# An antibody interface with a GIY-YIG nuclease family protein

The target is a GIY-YIG nuclease family protein from the Bacteroidota/Chlorobiota group. Its site combines a helix rich in charged residues with neighbouring strands that offer hydrophobic side chains. The binder is an antibody Fv, numbered sequentially along each chain.

Target sequence: MNFVYVLKSQQDGKRYIGLTNNLEKRLRQHNSGKVKSTKNRRPFSLVYYEEFEDRSEAAQREKFFKTGKGREFLNNKLMVL

Starting heavy and light chains: VH: QVQLVQSGAELKKPGSSVKVSCKASGYTSDVYAINWVKQAPGQGLEWIGRINDNFDILHYNQDFKDKATLTVDKSTNTAYMELSSLRSEDTAVYYCARSLVFTIYDWGQGTLVTVSS VL: DIQMTQSPSTLSASVGDRVTITCKASENVDEELSWYQQKPGKAPKLLIYGADYLQTGVPSRFSGSGSGTDFTLTISSLQPDDFATYYCGQTYSPVNTFGQGTKVEVK

Structure prediction before any mutation:
């Protein structure tokens, strides 16, 4: 199973978008400071994810979330929460 | 305090159905899913399925796919499990349980469903 | 589905003993293994998640270890409150599975 996930930094309020095959392990890695790109933005909350059996589809979805249209989708989705 | 409060015990006849509720309270926010777990008398834990209605994510144990139906009422923050075509083998305590993704952190108090002629 | 096998099925022990329970997965689950405690008539309670992370409020005499397929729950000095049934559960797969349980009882 592949996961495209969205974190929110409690430090700066901004998102991080990633792809993993083990979402709970990846979240622990981010919050323990083992991920260089997010180390200074900890702690993080998981705010959204999608599951994919196909790694290629997950990669395409991750890229979509990093576009302007993907940001609009996430803004609409997360405002309900 | 996060709490999962389940509906009361049920006594059912074979062939009927039952709908067990699980109301979540005390959450501050966040993504979570509601899992359902069966424990027959004197037996271990058997995972039934999980629902995260916020993201339209639903997984079933294959053994329960034709037995259990999982739903959520977001307006009342209540999850439901309906068991159909009840048989004596369905007699068990049923737990609801909260997970972030797959790891279960909190459990409801359990609901005894007894199926008897 | 990933099969989880616990050993032993039943364990007799005295207060103060070091207790070790093992859990084996039929395939790799990384560190995605949880341990639960259940007392008669009560819901399970989470002790350990992610193989070795202690849940808030759980006494430090409980510890977990392992990765991949082989996992261990240890109680360093058994207390009267620790007589219970213990379950492992893998959380790597979308389909969760539990071990059959280990009953820890008074010797």
């Amino acid at each position: 199973m592949n996961f495209v996930y969205v974190l929110k930094s409690q430090q700066d309020g901004k998102r991080y978008i990633g792809l993993t095959n083990n979402l709970e392990k990846r979240l622990r890695q981010h919050n323990s400071g083992k991920v260089k790109s997010t180390k200074n933005r900890r702690p993080f909350s998981l705010v959204y994810y999608e599951e994919f059996e196909d790694r290629s589809e997950a990669a395409q979805r991750e890229k979509f979330f990093k576009t302007g249209k993907g940001r609009e989708f996430l803004n609409n989705k997360l405002m309900v929460l | 305090q996060v709490q999962l409060v389940q509906s009361g015990a049920e006594l059912k006849k074979p062939g009927s159905s039952v709908k067990v509720s699980c109301k979540a309270s005390g959450y501050t926010s966040d993504v979570y899913a509601i899992n359902w777990v069966k424990q027959a008398p004197g037996q271990g834990l058997e995972w039934i399925g999980r629902i995260n209605d916020n993201f339209d994510i639903l997984h079933y144990n294959q053994d329960f796919k034709d037995k259990a139906t999982l739903t959520v009422d977001k307006s009342t923050n209540t999850a439901y499990m309906e068991l159909s075509s009840l048989r004596s083998e369905d007699t068990a305590v049923y737990y609801c349980a909260r997970s972030l993704v797959f790891t279960i952190y909190d459990w409801g108090q359990g609901t005894l469903v007894t199926v008897s002629s | 589905d990933i099969q989880m096998t616990q050993s032993p099925s039943t364990l007799s022990a005295s207060v103060g003993d070091r207790v070790t329970i093992t859990c084996k997965a039929s395939e790799n689950v990384d560190e995605e293994l949880s341990w639960y405690q259940q007392k008669p008539g009560k819901a399970p309670k989470l002790l350990i998640y992610g193989a070795d992370y202690l849940q808030t409020g759980v006494p430090s005499r409980f510890s977990g270890s392992g990765s991949g397929t082989d996992f261990t729950l240890t109680i360093s000095s058994l207390q009267p409150d620790d007589f219970a049934t213990y379950y492992c559960g893998q959380t790597y797969s979308p389909v969760n599975t539990f071990g059959q349980g280990t009953k820890v009882e008074v010797k």

All structures and binding effects described here are predicted by computation, and none is measured.

On the target, Asn22 leads into the helix carrying Leu23, Glu24, Lys25, Leu27 and Arg28. The strands contribute Phe3, Leu46 through Tyr49, and Glu51. At the start, heavy CDR-H3 meets Glu24 and nearby hydrophobic residues, heavy CDR-H2 lies against the strands, and the light chain faces Asn22, Lys25 and Arg28.

Antibody residues are labelled heavy or light. Each candidate is compared with the reference, the best design so far.

## The loops facing the helix

Q: What happens with isoleucine in place of heavy Val101, in CDR-H3?

A: Predicted binding is about unchanged, and valine stays. Both residues rest against target Leu23 and Glu24. The larger isoleucine also reaches Leu46 and Tyr49 but gives up a backbone hydrogen bond to Glu24, while light Tyr92 loses contact with target Asn22. The gains and losses may cancel.

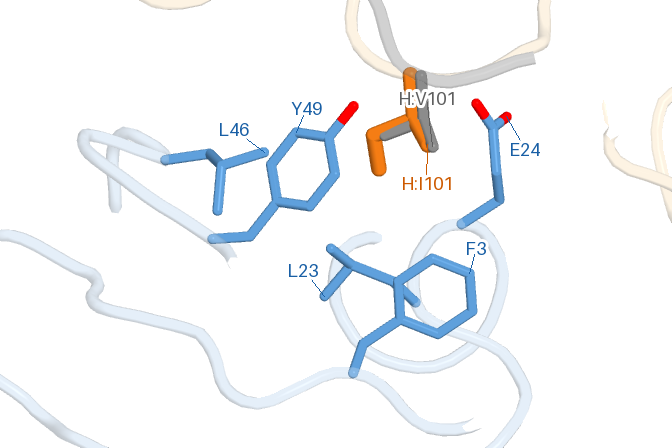
Isoleucine (orange) in place of heavy Val101 (gray), with target Phe3, Leu23, Glu24, Leu46 and Tyr49 in blue. These views use one predicted model apiece and draw its polar contacts as dashes; a bond that most other predictions lack is treated as absent in the text.

Q: How does serine in place of light Thr91, in CDR-L3, fare?

A: Computed binding goes up, and this candidate becomes the reference. Threonine only grazes target Glu24, and serine has no lasting target contact. Elsewhere, heavy Val101 gains contact with target Phe3, and heavy Tyr105 forms a hydrogen bond to Glu24. Removing a methyl group may give CDR-H3 room to settle.

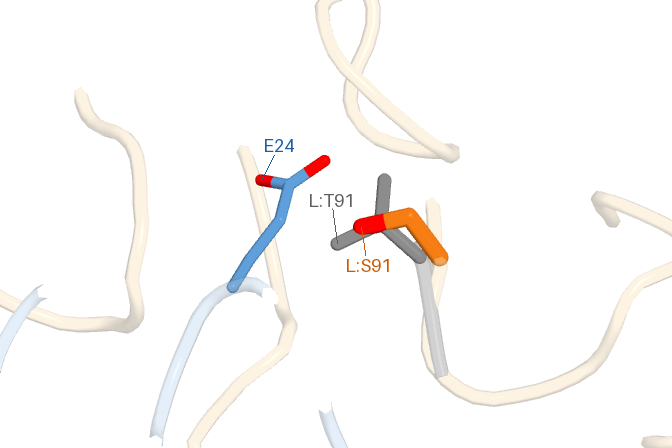
Serine in place of light Thr91, with target Glu24.

Q: What about aspartate in place of light Tyr53, in CDR-L2?

A: Predicted binding is reduced, so tyrosine remains. Its ring lies against target Arg28, which the short aspartate hardly reaches. An opposite charge seems a poor substitute for a broad surface that supports the arginine.

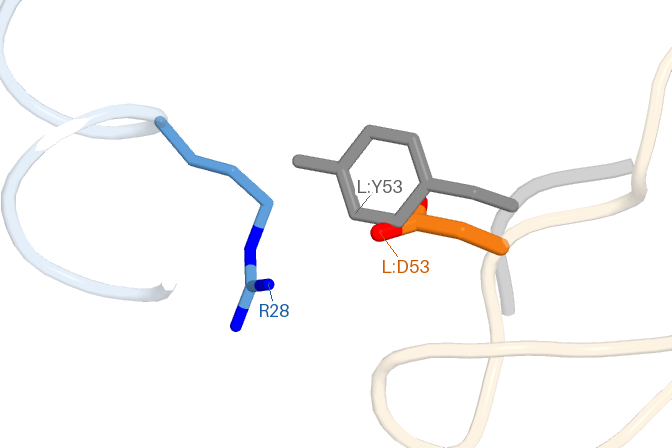
Aspartate in place of light Tyr53, with target Arg28.

## The heavy chain between Glu24 and the strands

Q: What does lysine in place of heavy Phe102, in CDR-H3, do?

A: Computed binding goes down sharply, and the reference stands. The backbone hydrogen bond to target Glu24 survives, but the ring's contact with target Phe3 disappears, as does the bond from heavy Tyr105 to Glu24. One possible cost is placing a charge in partly hydrophobic surroundings.

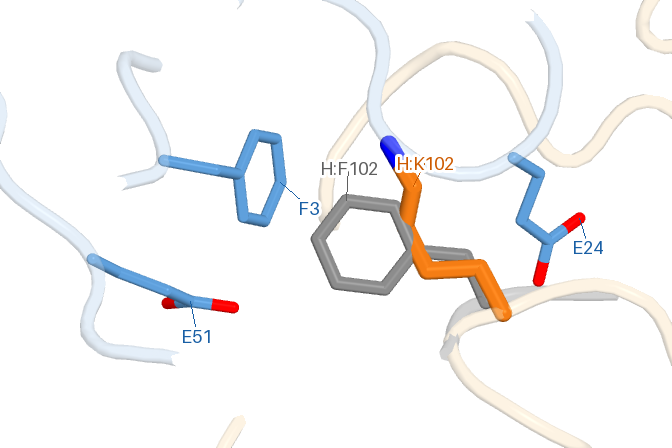
Lysine in place of heavy Phe102, with target Phe3, Glu24 and Glu51.

Q: In CDR-H2, what follows from isoleucine in place of heavy His59?

A: The mutation reduces predicted binding and is dropped. Histidine forms a hydrogen bond to target Glu51 that isoleucine's hydrocarbon side chain cannot make. Heavy Phe55 also leaves target Tyr48 and Tyr49, and heavy Val101 leaves Phe3. New contacts from heavy Ser29 and Asp30 around target Ser45 and Leu46 apparently do not compensate.

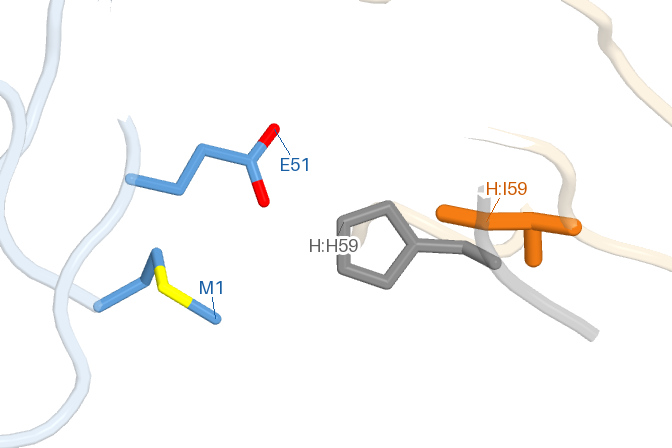
Isoleucine in place of heavy His59, with target Met1 and Glu51.

Q: How does leucine in place of heavy Phe102 compare with the reference?

A: Predicted binding is essentially unchanged, and the mutation is not adopted. Like lysine, leucine keeps the backbone bond to target Glu24 and loses the Phe3 contact. That contact therefore looks dispensable, making charge a likelier explanation for the lysine result.

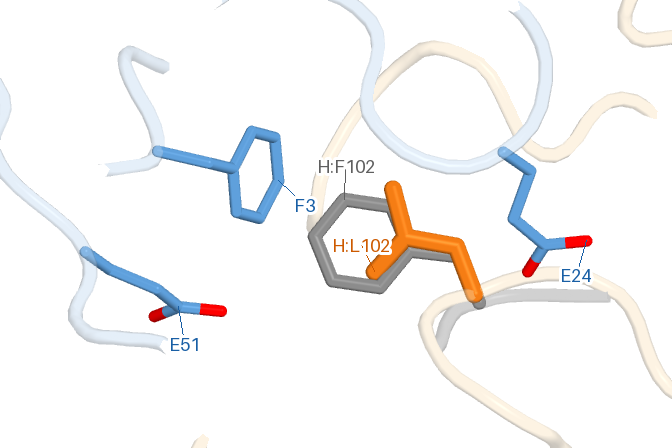
Leucine in place of heavy Phe102, with target Phe3, Glu24 and Glu51.

Q: And asparagine in place of heavy His59?

A: Computed binding goes down, so histidine stays. Although polar, asparagine also fails to hold target Glu51. Heavy Ser29 and Asp30 gain the same contacts as with isoleucine, while heavy Tyr105 loses target Glu24 and light Pro94 loses target Met1. The bond to Glu51 probably depends on histidine's reach and geometry.

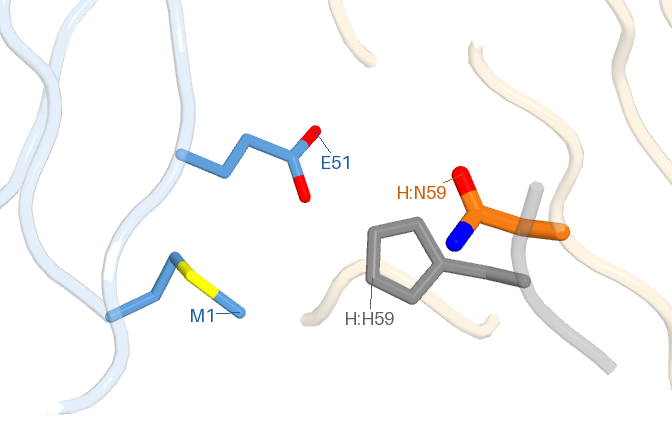
Asparagine in place of heavy His59, with target Met1 and Glu51.

Q: What results from isoleucine in place of heavy Val101 together with glutamate in place of heavy Thr103, both in CDR-H3?

A: Predicted binding is greatly reduced, and neither mutation is kept. Isoleucine preserves valine's contacts. Glutamate keeps the backbone bond to target Glu24 and gains a salt bridge to Arg28, but it replaces threonine's side-chain hydrogen bond with a negative charge beside Glu24. Heavy Tyr105 loses its bond there too. Since isoleucine alone makes little difference in the starting design, charge repulsion is the likelier cause.

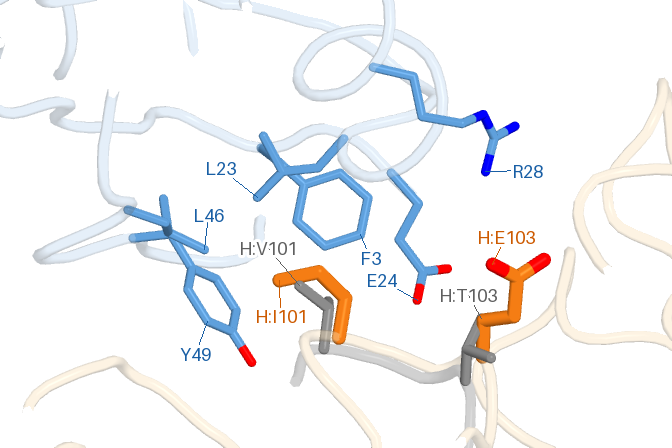
Isoleucine in place of heavy Val101 and glutamate in place of heavy Thr103, with target residues including Leu23, Glu24, Arg28 and Tyr49.

Q: What if CDR-H2 carries tryptophan in place of heavy Phe55 and lysine in place of heavy His59?

A: Computed binding goes down, leaving the reference as it is. Phenylalanine's contacts with target Tyr48 and Tyr49 vanish along with histidine's bond to Glu51, and neither replacement settles on the target. Light Glu32 takes over from light Asp30 in bonding to target Asn22, and light Pro94 loses Met1. Either mutation could be responsible, or both.

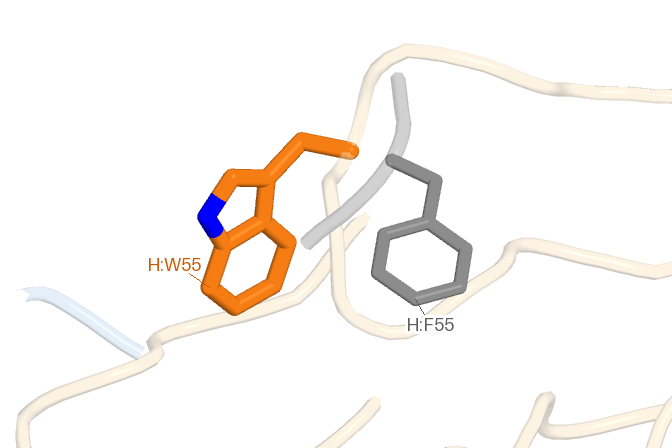
Tryptophan in place of heavy Phe55, with the old binder laid onto the new pose and no target residue close enough to draw.

Q: What if CDR-H3 carries phenylalanine in place of heavy Leu100 and threonine in place of heavy Phe102?

A: Predicted binding is improved, and both mutations enter the reference. Where leucine touches only target Leu46, phenylalanine spans Glu24, Leu27 and Leu46. Threonine trades the old ring's Phe3 contact and the backbone bond for a side-chain hydrogen bond to Glu24.

Heavy Asp30 also meets target Leu81, while heavy Val101 loses Phe3 and both it and heavy Tyr105 lose bonds to Glu24. Broader packing and a hydroxyl suited to a carboxylate plausibly outweigh these losses, though neither mutation is tested alone.

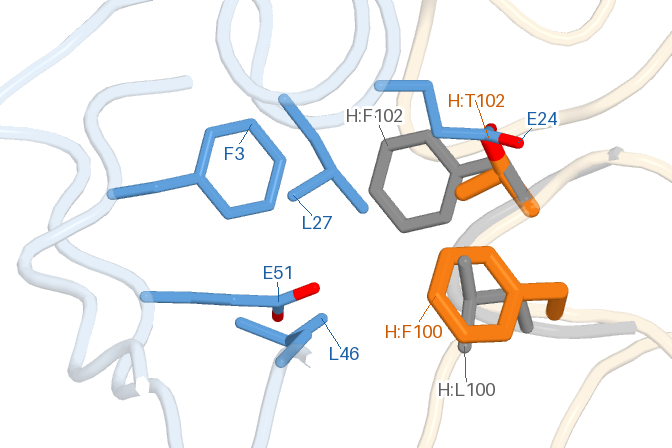
Phenylalanine in place of heavy Leu100 and threonine in place of heavy Phe102, with target Phe3, Glu24, Leu27, Leu46 and Glu51.

## The loops surrounding CDR-H3

Q: How does a candidate fare with tryptophan in place of heavy Asn54, in CDR-H2, and leucine in place of light Pro94, in CDR-L3?

A: Computed binding goes down steeply, and the pair is discarded. Tryptophan retains asparagine's contact with target Leu81 and adds a backbone hydrogen bond to Lys77. Leucine retains proline's contact with target Met1 and adds Glu51. These gains do not explain the result, although the added bulk or the loss of a rigid proline might strain a loop.

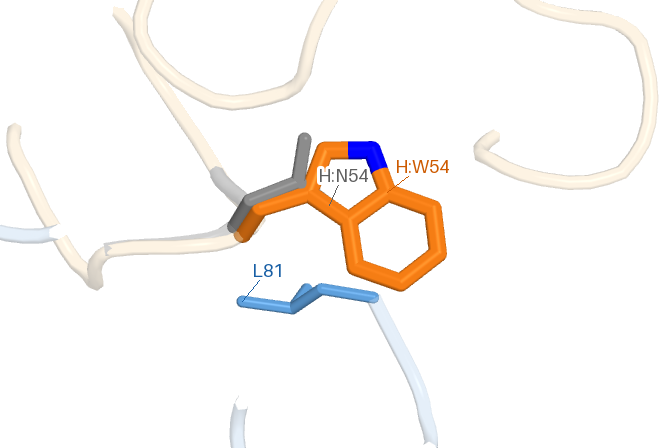
Tryptophan in place of heavy Asn54, with target Leu81.

Q: What comes of serine in place of heavy Ala33, in CDR-H1?

A: Predicted binding stays about level, and alanine is retained. Alanine has no stable target contact, and serine merely brushes target Tyr49. Heavy Val101 regains target Phe3 and light Glu32 bonds to Asn22, with no clear net benefit.

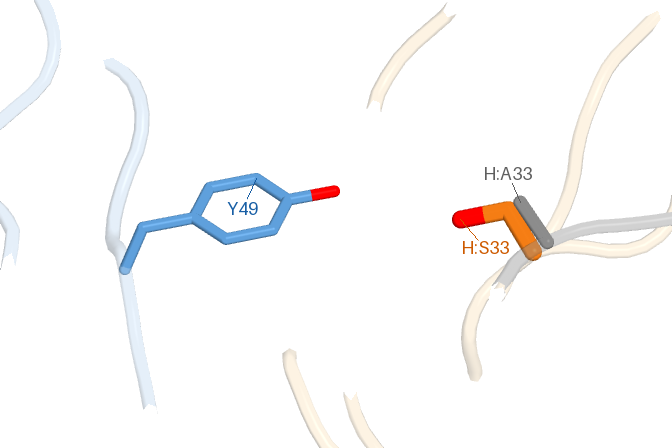
Serine in place of heavy Ala33, with target Tyr49.

Q: What about leucine in place of light Ser91?

A: There is a large reduction in predicted binding, so serine stays. In this reference serine skims target Glu24, while leucine makes no persistent target contact. So small a contact change explains little. Taken with the threonine comparison, the result suggests that larger side chains crowd the neighbouring loops.

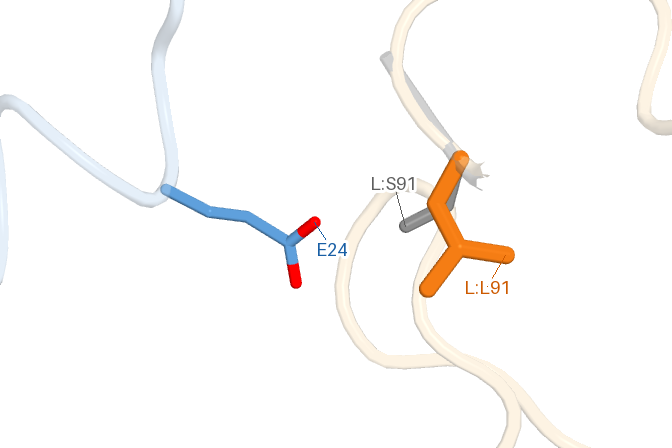
Leucine in place of light Ser91, with target Glu24.

Q: What does serine in place of light Asp52, in CDR-L2, do?

A: Computed binding goes up, and the mutation joins the reference. Neither residue holds a contact with the target, but CDR-L1 changes partners. Light Asp30 gains a salt bridge to target Lys25, and light Glu31 moves its salt bridge from Lys25 to Arg28 while resting against Lys25. Removing a nearby negative charge may let these acids pair more favorably.

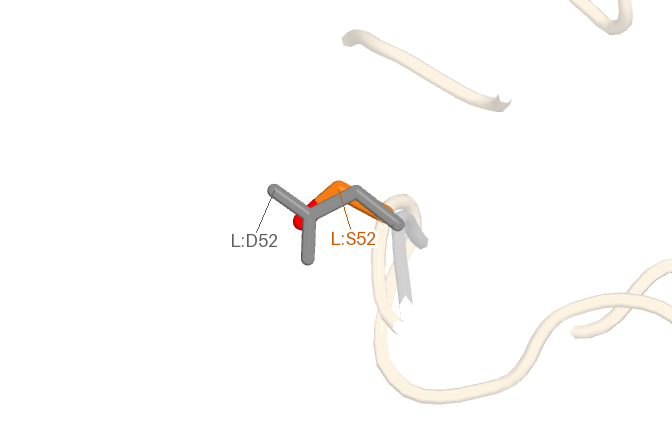
Serine in place of light Asp52, with no target residue close enough to draw.

Q: What happens with glutamine in place of heavy Asn52, in CDR-H2, and alanine in place of heavy Val101?

A: Predicted binding is much reduced, and the reference holds. Beforehand, asparagine just reaches target Tyr49, and valine nestles against Leu23, Glu24 and Tyr49. The candidate cannot be placed reliably on the target, so its contacts are unknown. Alanine may underfill the hydrophobic patch, but its effect cannot be separated from glutamine's.

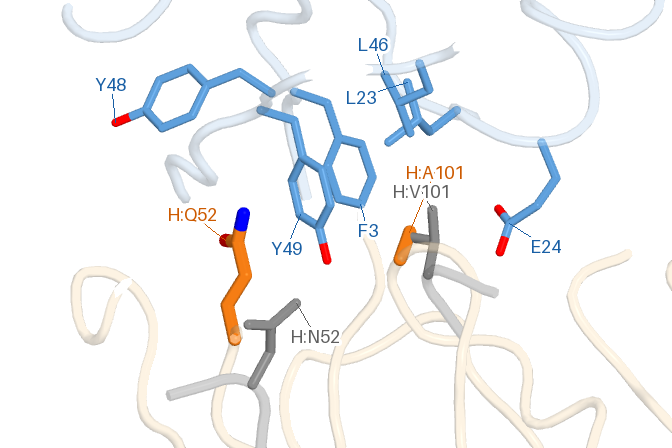
Glutamine in place of heavy Asn52 and alanine in place of heavy Val101, with target residues including Leu23, Glu24 and Tyr49.

## The whole interface

The best design carries serine in place of both light Thr91 and light Asp52, phenylalanine in place of heavy Leu100, and threonine in place of heavy Phe102. Its predicted binding is greatly improved over the start, and its interface is modelled with confidence.

Final heavy and light chains: VH: QVQLVQSGAELKKPGSSVKVSCKASGYTSDVYAINWVKQAPGQGLEWIGRINDNFDILHYNQDFKDKATLTVDKSTNTAYMELSSLRSEDTAVYYCARSFVTTIYDWGQGTLVTVSS VL: DIQMTQSPSTLSASVGDRVTITCKASENVDEELSWYQQKPGKAPKLLIYGASYLQTGVPSRFSGSGSGTDFTLTISSLQPDDFATYYCGQSYSPVNTFGQGTKVEVK

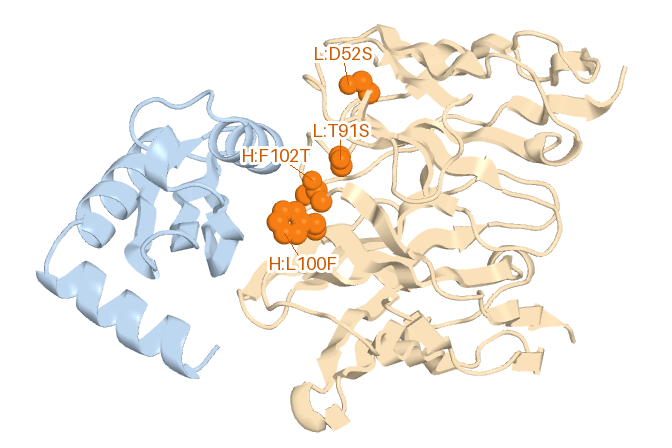
The final complex, with the target pale blue, the binder pale orange and the side chains that differ from the start as orange spheres.

The predictions favor a CDR-H3 that combines hydrophobic packing with neutral hydrogen-bond donors. Heavy Phe100 and Val101 cover target Leu23, Leu27, Leu46 and Tyr49, while heavy Thr102 and Thr103 bond to Glu24. Along the strands, they favor keeping heavy Phe55 against target Tyr48 and Tyr49, and heavy His59 bonded to Glu51. On the light chain, they favor acids at positions 30 to 32 facing target Lys25 and Arg28, an aromatic ring at 53, and serines at 52 and 91.

The predictions argue against lysine at heavy 102, bulk at light 91 and, probably, an acid at heavy 103. They also disfavor enlarging heavy 54 and light 94 together, or shrinking heavy 101 while lengthening heavy 52.